# Fitting a minibinder to a Pseudomonas TIGR02444 family protein

How can a small protein hold a surface that mixes charged side chains, an aromatic ring and exposed loop backbone? Polar groups give up water when covered and need new partners, while nonpolar groups need a close fit. Here an 89-residue minibinder meets that problem on a TIGR02444 family protein from Pseudomonas. All structures and binding outcomes below are computed predictions, not measurements.

The target sequence: MNELQQVEAGVMLRRFAEGVYEQPGVEPLLLDLQDNHGCDVLLLLYACWLGQRREAASFSRWEAIVDWHWPWQAQVVTPLRTARRFLKGREDSADLYVKVKGCELEAELLQLERLASHDRGEALDIRRDDSVEEQLAACCDAQGIELSAALRGRLDRLAVLAAPL

The starting binder: MSEETMALKRELRRLQNEYQNNSESPALSKVLEQALDLLAEIERADISEEDREVLRRQAKFLIGVTIPQLIAVDPSKREELERIGEAVA

Backbone model:
């Protein structure tokens, strides 16, 4: 994939994610998946995008994505998330809470843009028969997250809400 | 990848998730303790040197991000945590 196609994929993926966030019920669902099930929201959105395009990543490709992604999560997103959680519900810093939440989201969207360029530049095999639900399950497996019935139900709902209008 | 390498990688992933999903001192302290134990396990494991080097770097990286985060939420532990970071580096 050439450099222009990688940039276009990043832009398209970011626009997809922004559109998903605008769907009623998505933001609370993603926060629930993150806070109560330990899911990485960025990777879930990528799984939705791949599944809707009927593109698939193997477990080993998902593992490589997670390994590539982890330093950004650990050094940028996690500190912002810690700050956001500390600020939540504090009346005297409600405006700051909103700004930090926005920074956390932008950090995820920026990394999602970079992920599309990174994965497309290294991808040699693209499989084309997996559903969104199957990609979400593969994503969670690579993250080391146990796929309980409760989690599966929430992922299925995400797949529905992420579908194009 | 050997079964032992896979087991070590799954434990590393579990600790990465715990780091990412916890923001309070007791939970982060547990992550640090278990990451230090994992690093010791990696060094003695019967795995290839290629796999060992990768796991070592990842475990050290996890320790390296956990310490500043723990200091940020529990400044009373700064001196002890800085000593640990220097010993691991």
């Amino acid at each position: 994939m050439n450099e222009l196609q990688q940039v276009e994929a990043g832009v398209m993926l970011r626009r997809f994610a922004e559109g998903v966030y605008e769907q009623p019920g998505v933001e609370p669902l993603l926060l629930d998946l993150q806070d109560n099930h330990g899911c990485d929201v960025l990777l879930l959105l990528y799984a939705c995008w791949l599944g809707q395009r009927r593109e698939a990543a193997s477990f080993s490709r998902w593992e490589a994505i997670v390994d590539w992604h982890w330093p950004w999560q650990a050094q940028v997103v996690t500190p912002l998330r810690t700050a956001r959680r500390f600020l939540k519900g504090r009346e005297d810093s409600a405006d700051l809470y909103v700004k930090v939440k926005g920074c956390e989201l932008e950090a995820e969207l920026l990394q999602l843009e970079r992920l599309a360029s990174h994965d497309r530049g290294e991808a040699l095999d693209i499989r084309r028969d997996d559903s969104v639900e199957e990609q979400l399950a593969a994503c969670c497996d690579a993250q080391g997250i146990e796929l309980s019935a409760a989690l599966r139900g929430r992922l299925d709902r995400l797949a529905v809400l992420a579908a194009p209008l | 990848m050997s079964e032992e390498t896979m087991a070590l990688k799954r434990e590393l992933r579990r600790l990465q998730n715990e780091y990412q999903n916890n923001s309070e001192s007791p939970a982060l302290s547990k992550v640090l303790e278990q990451a230090l134990d994992l690093l010791a396990e990696i060094e003695r494991a019967d795995i290839s040197e290629e796999d060992r080097e990768v796991l070592r770097r990842q475990a050290k990286f996890l320790i390296g991000v956990t310490i500043p985060q723990l200091i940020a939420v529990d400044p009373s532990k700064r001196e002890e945590l800085e000593r640990i970071g220097e010993a691991v580096a």

Each step makes replacements in the current lead, the best design so far. Target residues are identified as such; all others belong to the binder.

1. With p.Asn17Arg and p.Gln20Arg, would the starting binder hold the target more firmly? Yes, the prediction is a firmer hold. In helix 1, Asn17 hydrogen-bonds to the backbone of target Gln143. Arg17 keeps that bond, adds one to the backbone of target Gly144, and lies against target Gly38 and Ile145. Position 20 trades its hydrogen bond to target Asp40 for one to the backbone of target Gly38. Arginine's reach and multiple donors probably suit these loops. Both replacements carry forward.

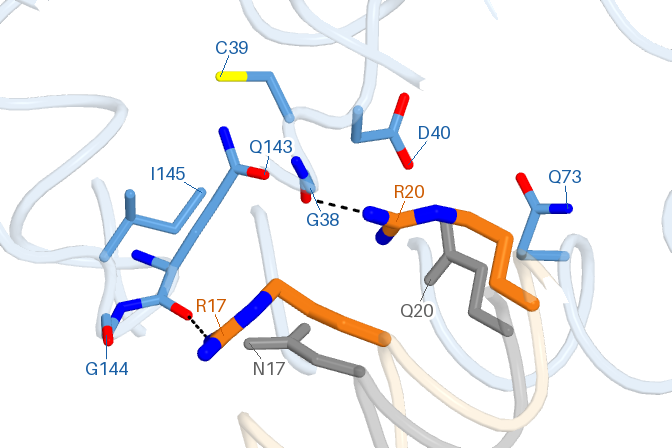
The replacements p.Asn17Arg and p.Gln20Arg near target Gly38, Asp40 and Gln143, with old side chains gray, new ones orange and target residues blue. Here and below, any dashes link polar atoms that lie close in one sampled model; only those that persist from model to model count as bonds in the text.

2. Is there any binding benefit from p.Glu18Ala with p.Gln69Leu? Yes, a predicted benefit. In helix 3, Leu69 gives up glutamine's hydrogen bond to target Thr82 but still rests against it, plausibly suiting threonine's methyl group. Position 18 has no lasting contact either way, though alanine generally favors helices. Either could be responsible, and both join the current lead.

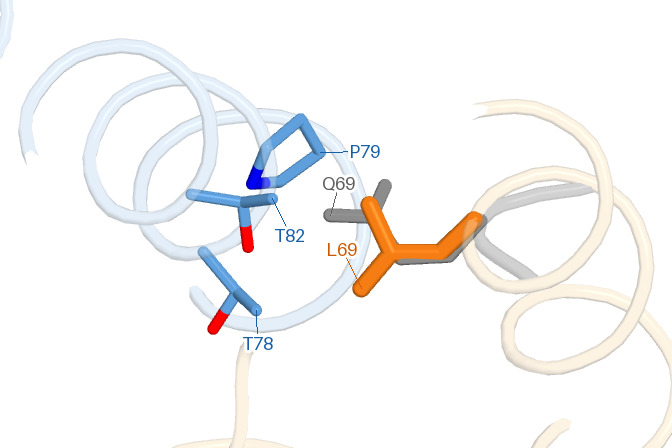
The replacement p.Gln69Leu beside target Thr78, Pro79 and Thr82.

3. Suppose p.Lys9Arg and p.Arg57Glu are swapped in: is that an upgrade for binding? No, the prediction is more of a wash. Lys9 forms a salt bridge with target Glu63, and Arg9 adds another with target Asp67. However, Arg13 loses contacts with target Ala142 and Gln143, perhaps cancelling the gain. Position 57 makes no steady contact in either form. The current lead stays.

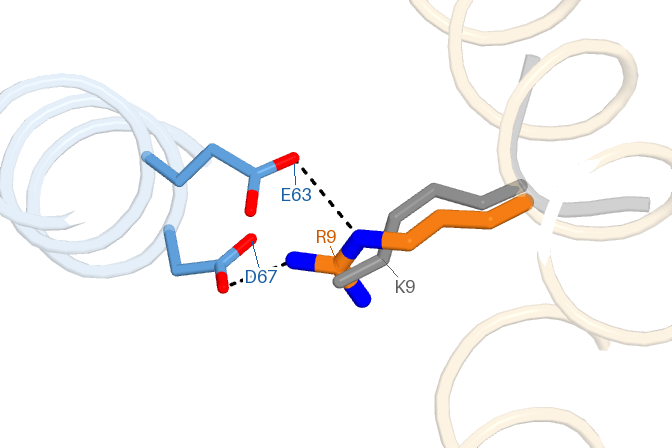
The replacement p.Lys9Arg with target Glu63 and Asp67.

4. Does a variant with p.Gln16Gly, p.Arg17Lys and p.Gln58Met gain or lose affinity? It loses a great deal of predicted affinity and is dropped. In the current lead, Gln16 rests on target Trp70, Arg17 holds loop backbone, and Gln58 only grazes target Asp67. The variant cannot be placed reliably, so its contacts are unknown. Glycine may both remove packing and loosen helix 1.

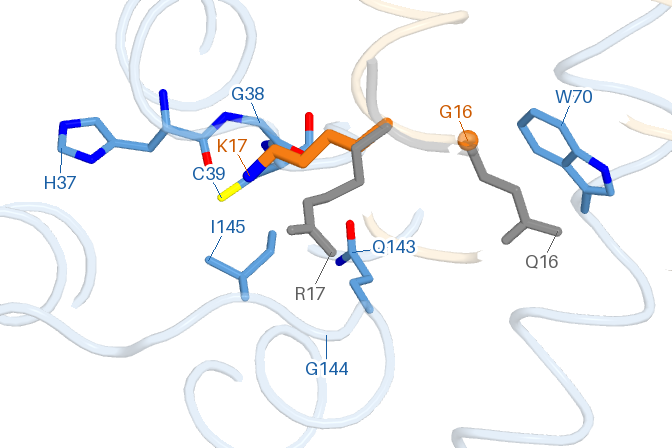
The replacements p.Gln16Gly and p.Arg17Lys, overlaid on the earlier design's pose, near target Gly38, Trp70 and Gln143.

5. If p.Arg10Glu, p.Arg13Lys and p.Phe61Leu were made, would the binder lose grip? Yes, its modelled grip loosens sharply, and the current lead stands. Lys13 lacks arginine's packing against target Val66 and Gln143, and pairs with target Glu63 instead of Asp67. Phe61 covers target Trp70, Pro71, Ala74 and Gln75, whereas the smaller Leu61 reaches only target Pro71 and Gln75. Position 10 stays clear of the target, making lost packing a plausible cause.

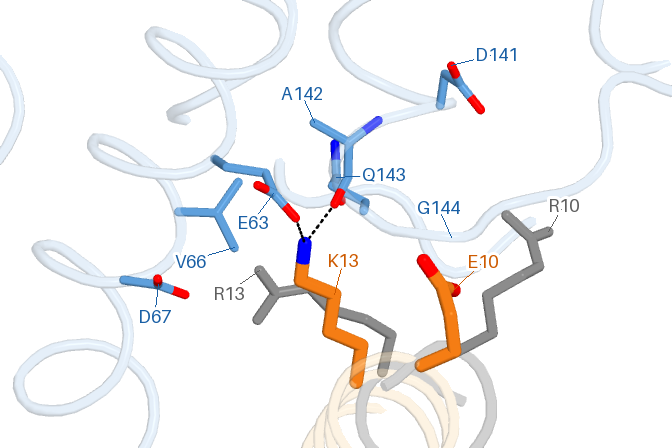
The replacements p.Arg10Glu and p.Arg13Lys near target Glu63, Val66, Asp67 and Ala142.

6. True or false: would p.Arg17Glu with p.Ser23Asn cost some binding? True, predicted binding falls, and neither is kept. Glu17 still touches target Gly38, but a carboxylate cannot donate arginine's hydrogen bonds to backbone carbonyls. In the binder's loop, Asn23 remains against target Thr82 and Arg85 without serine's hydrogen bonds to them. Either loss could matter.

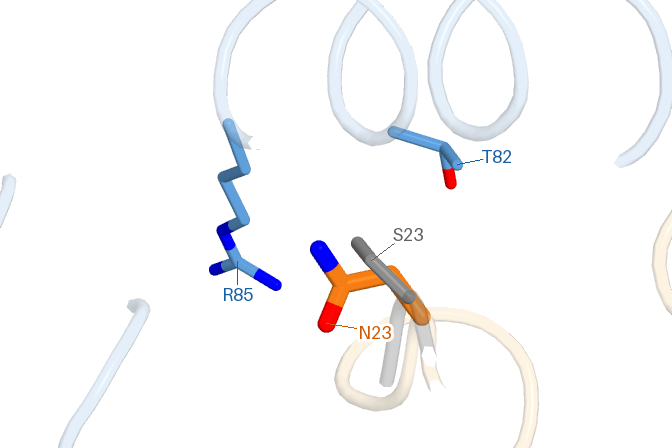
The replacement p.Ser23Asn beside target Thr82 and Arg85.

7. Given p.Arg13Tyr and p.Arg20Val, would the binder hold on more firmly? No, far less firmly in the prediction, so both are discarded. Tyr13 keeps much of the packing but exchanges the salt bridge to target Asp67 for a hydrogen bond. The short Val20 meets target Trp70 and Gln73 and loses the bond to target Gly38. Neighboring Asn21 also loses its bonds to target Gln34 and Arg85, suggesting that the disturbance spreads.

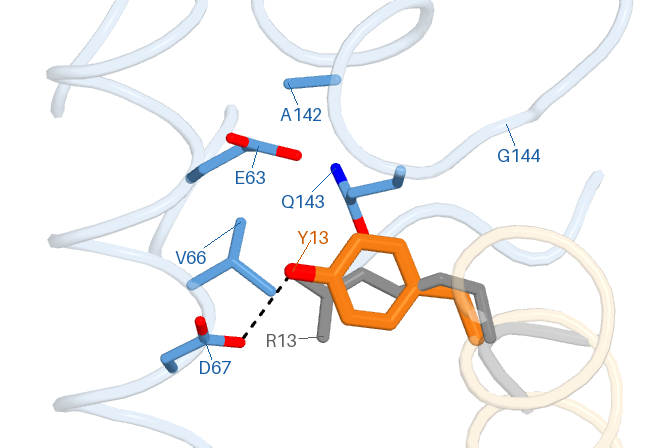
The replacement p.Arg13Tyr among target Val66, Asp67, Ala142 and Gln143.

8. Does any benefit come from p.Tyr19Leu with p.Phe61Tyr? None; the pair is a large predicted liability and is set aside. Tyr19 ordinarily lies against target Trp70, Ala74 and Thr78 and hydrogen-bonds to that alanine's backbone, with Phe61 sharing the patch. No dependable arrangement emerges for the variant. Leucine removes a ring and a hydroxyl, and Tyr61 may crowd the patch, but blaming either is conjecture.

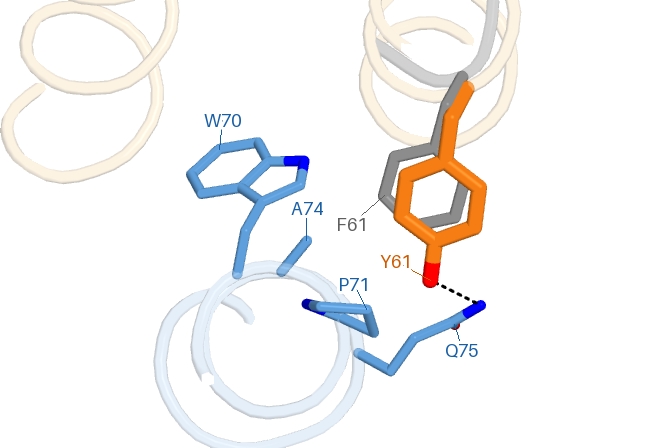
The replacement p.Phe61Tyr with target Trp70, Pro71, Ala74 and Gln75.

9. Suppose the binder takes p.Arg10Gln, p.Arg17Tyr and p.Asn21Asp: is that an upgrade? No, it is a steep predicted downgrade, and none carries forward. Tyr17 leans on target Gln143 without arginine's backbone bonds. Asp21 loses asparagine's bonds to target Gln34 and Arg85 and only brushes the surface. Position 10 remains unengaged, while Lys9 and Arg13 shed contacts, as though helix 1 sits less securely.

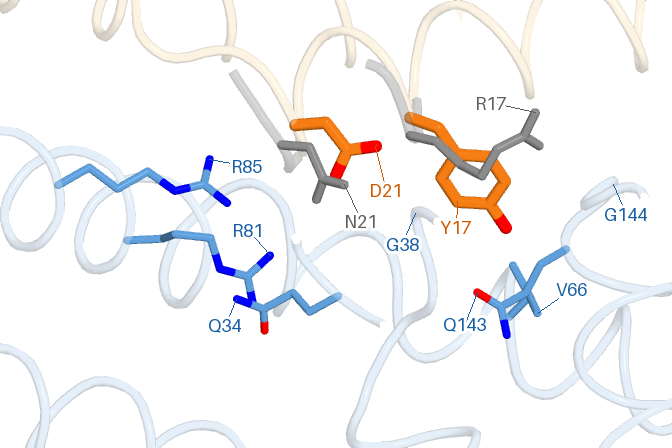
The replacements p.Arg17Tyr and p.Asn21Asp near target Gln34, Gly38, Arg85 and Gln143.

10. Is affinity gained or lost with p.Arg17Leu and p.Val65Leu? Much predicted affinity is lost, so the current lead remains. Leu17 scarcely reaches the loops, and its side chain cannot hydrogen-bond. Val65 touches target Ala74, but Leu65 meets target Gln75 instead. Tyr19 also loses its hold on target Ala74, possibly because the extra bulk shifts the fit.

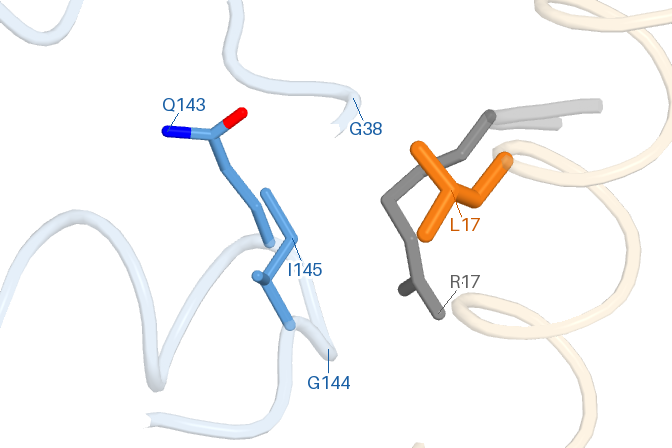
The replacement p.Arg17Leu beside target Gly38, Gln143, Gly144 and Ile145.

11. If p.Arg20Lys and p.Ser23Glu were introduced, would the grip slacken? Yes, it is predicted to loosen, and neither is retained. Lys20 gains a salt bridge with target Asp40 but loses the bond to target Gly38. Glu23 touches target Arg85 without serine's hydrogen bonds, and Asn21 loses its backbone bond to that residue. New charge pairs, including Arg10 with target Asp141, apparently fail to compensate.

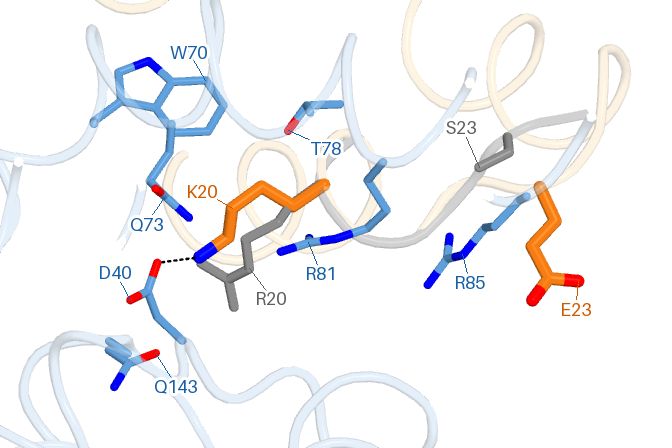
The replacements p.Arg20Lys and p.Ser23Glu with target Asp40, Trp70, Arg81 and Arg85.

12. True or false: would p.Arg10Thr, p.Arg17Gln and p.Arg20Tyr sacrifice binding? True, the computed loss is large, and the variant is dropped. Tyr20 exchanges the bond to target Gly38 for bonds to target Gln73 and Arg81, and removes a positive charge near the latter. Yet the shorter Gln17 only skims the loops, and Asn21 loses its bonds, which may outweigh those gains. Position 10 again makes no lasting contact.

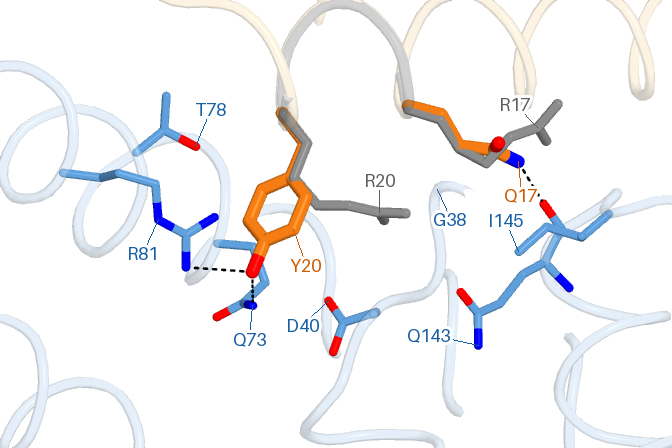
The replacements p.Arg17Gln and p.Arg20Tyr near target Gly38, Gln73, Arg81 and Gln143.

13. Would p.Arg17Phe, p.Ser23Glu and p.Val65Leu give a firmer hold? No, a far weaker one is predicted, leaving the current lead in place. The variant's placement is too uncertain for contacts to explain this. Phenylalanine cannot supply Arg17's hydrogen bonds, however, and the other two replacements have already appeared in weaker-ranked combinations.

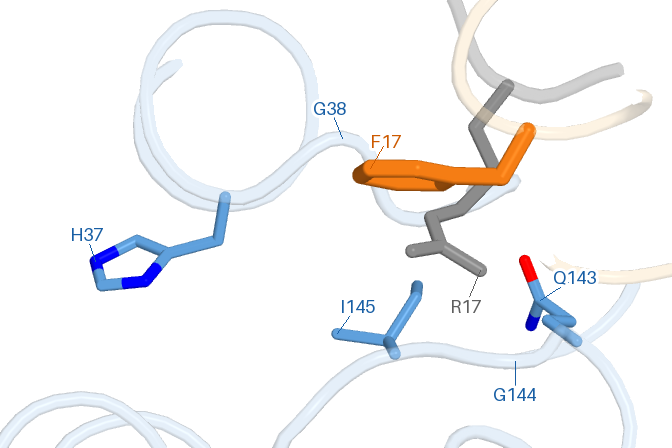
The replacement p.Arg17Phe near target His37, Gly38 and Gln143.

14. Is there a benefit from p.Arg17Tyr with p.Phe61Val? None; this is a predicted liability, and neither is kept. Tyr17 preserves packing against target Gly38 and Ile145 but loses the backbone bonds, while Val61 retains only target Trp70 from phenylalanine's broad footprint. The setback is smaller than with Tyr17 in step 9, a reminder that accompanying replacements matter.

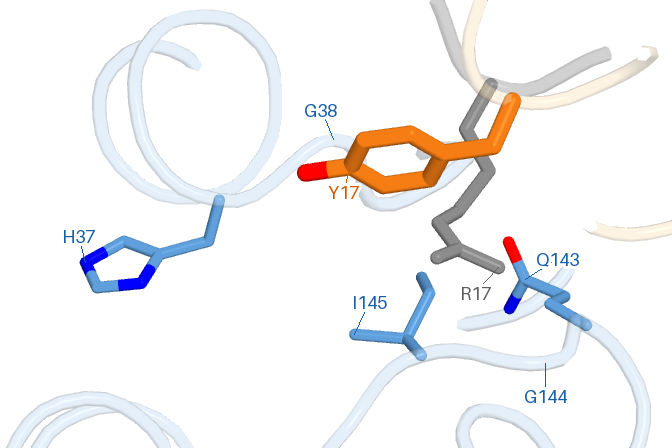
The replacement p.Arg17Tyr beside target Gly38, Gly144 and Ile145.

15. Suppose p.Lys9Arg, p.Arg13Leu and p.Pro68Lys go in: is that an upgrade? Yes, a predicted upgrade, and all three are kept. Arg9 bridges target Glu63 and Asp67, while Leu13 retains only the packing against target Gln143. Compared with step 3, Arg9 may gain from no longer sharing target Asp67 with Arg13. Position 68 has no steady contact before or after, but removing proline could stabilize helix 3. No variant separates these effects.

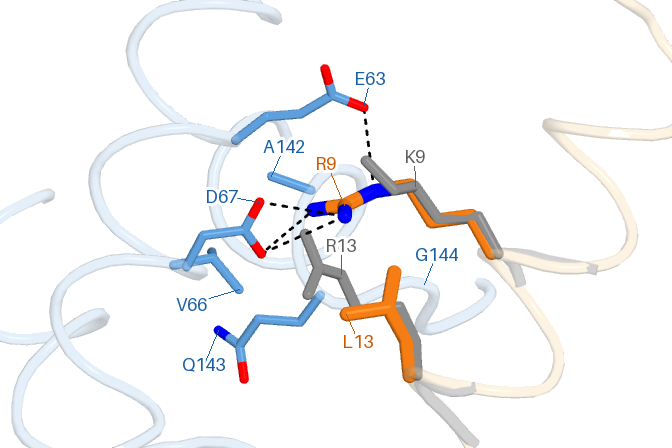
The replacements p.Lys9Arg and p.Arg13Leu with target Glu63, Asp67 and Gln143.

The design from step 15 is the best overall, with a confidently modelled interface and far better predicted binding than the start. It carries p.Lys9Arg, p.Arg13Leu, p.Asn17Arg, p.Glu18Ala, p.Gln20Arg, p.Pro68Lys and p.Gln69Leu.

Its sequence: MSEETMALRRELLRLQRAYRNNSESPALSKVLEQALDLLAEIERADISEEDREVLRRQAKFLIGVTIKLLIAVDPSKREELERIGEAVA

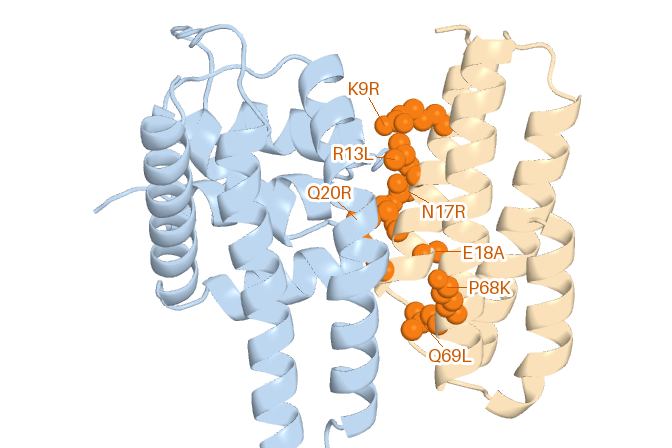
The whole final complex, with the target pale blue, the binder pale orange and side chains that differ from the start as orange spheres.

What, then, does this target want? The predictions favor long hydrogen-bond donors facing its loops: Arg17 for the backbone of target Gln143 and Gly144, and Arg20 for that of target Gly38. Around target Trp70 and Ala74, they favor the rings of Tyr19 and Phe61, supported by Gln16, Leu62 and a compact Val65. Arg9 serves target Glu63 and Asp67 alongside a nonpolar Leu13. Small, polar Asn21 and Ser23 engage the region of target Gln34 and Arg85, and Leu69 covers target Thr82.

The predictions disfavor combinations that replace Arg17 or Arg20, shrink the aromatic residues, enlarge Val65, or put acids at positions 21 and 23. Because every step changes several residues, each of these preferences remains an inference.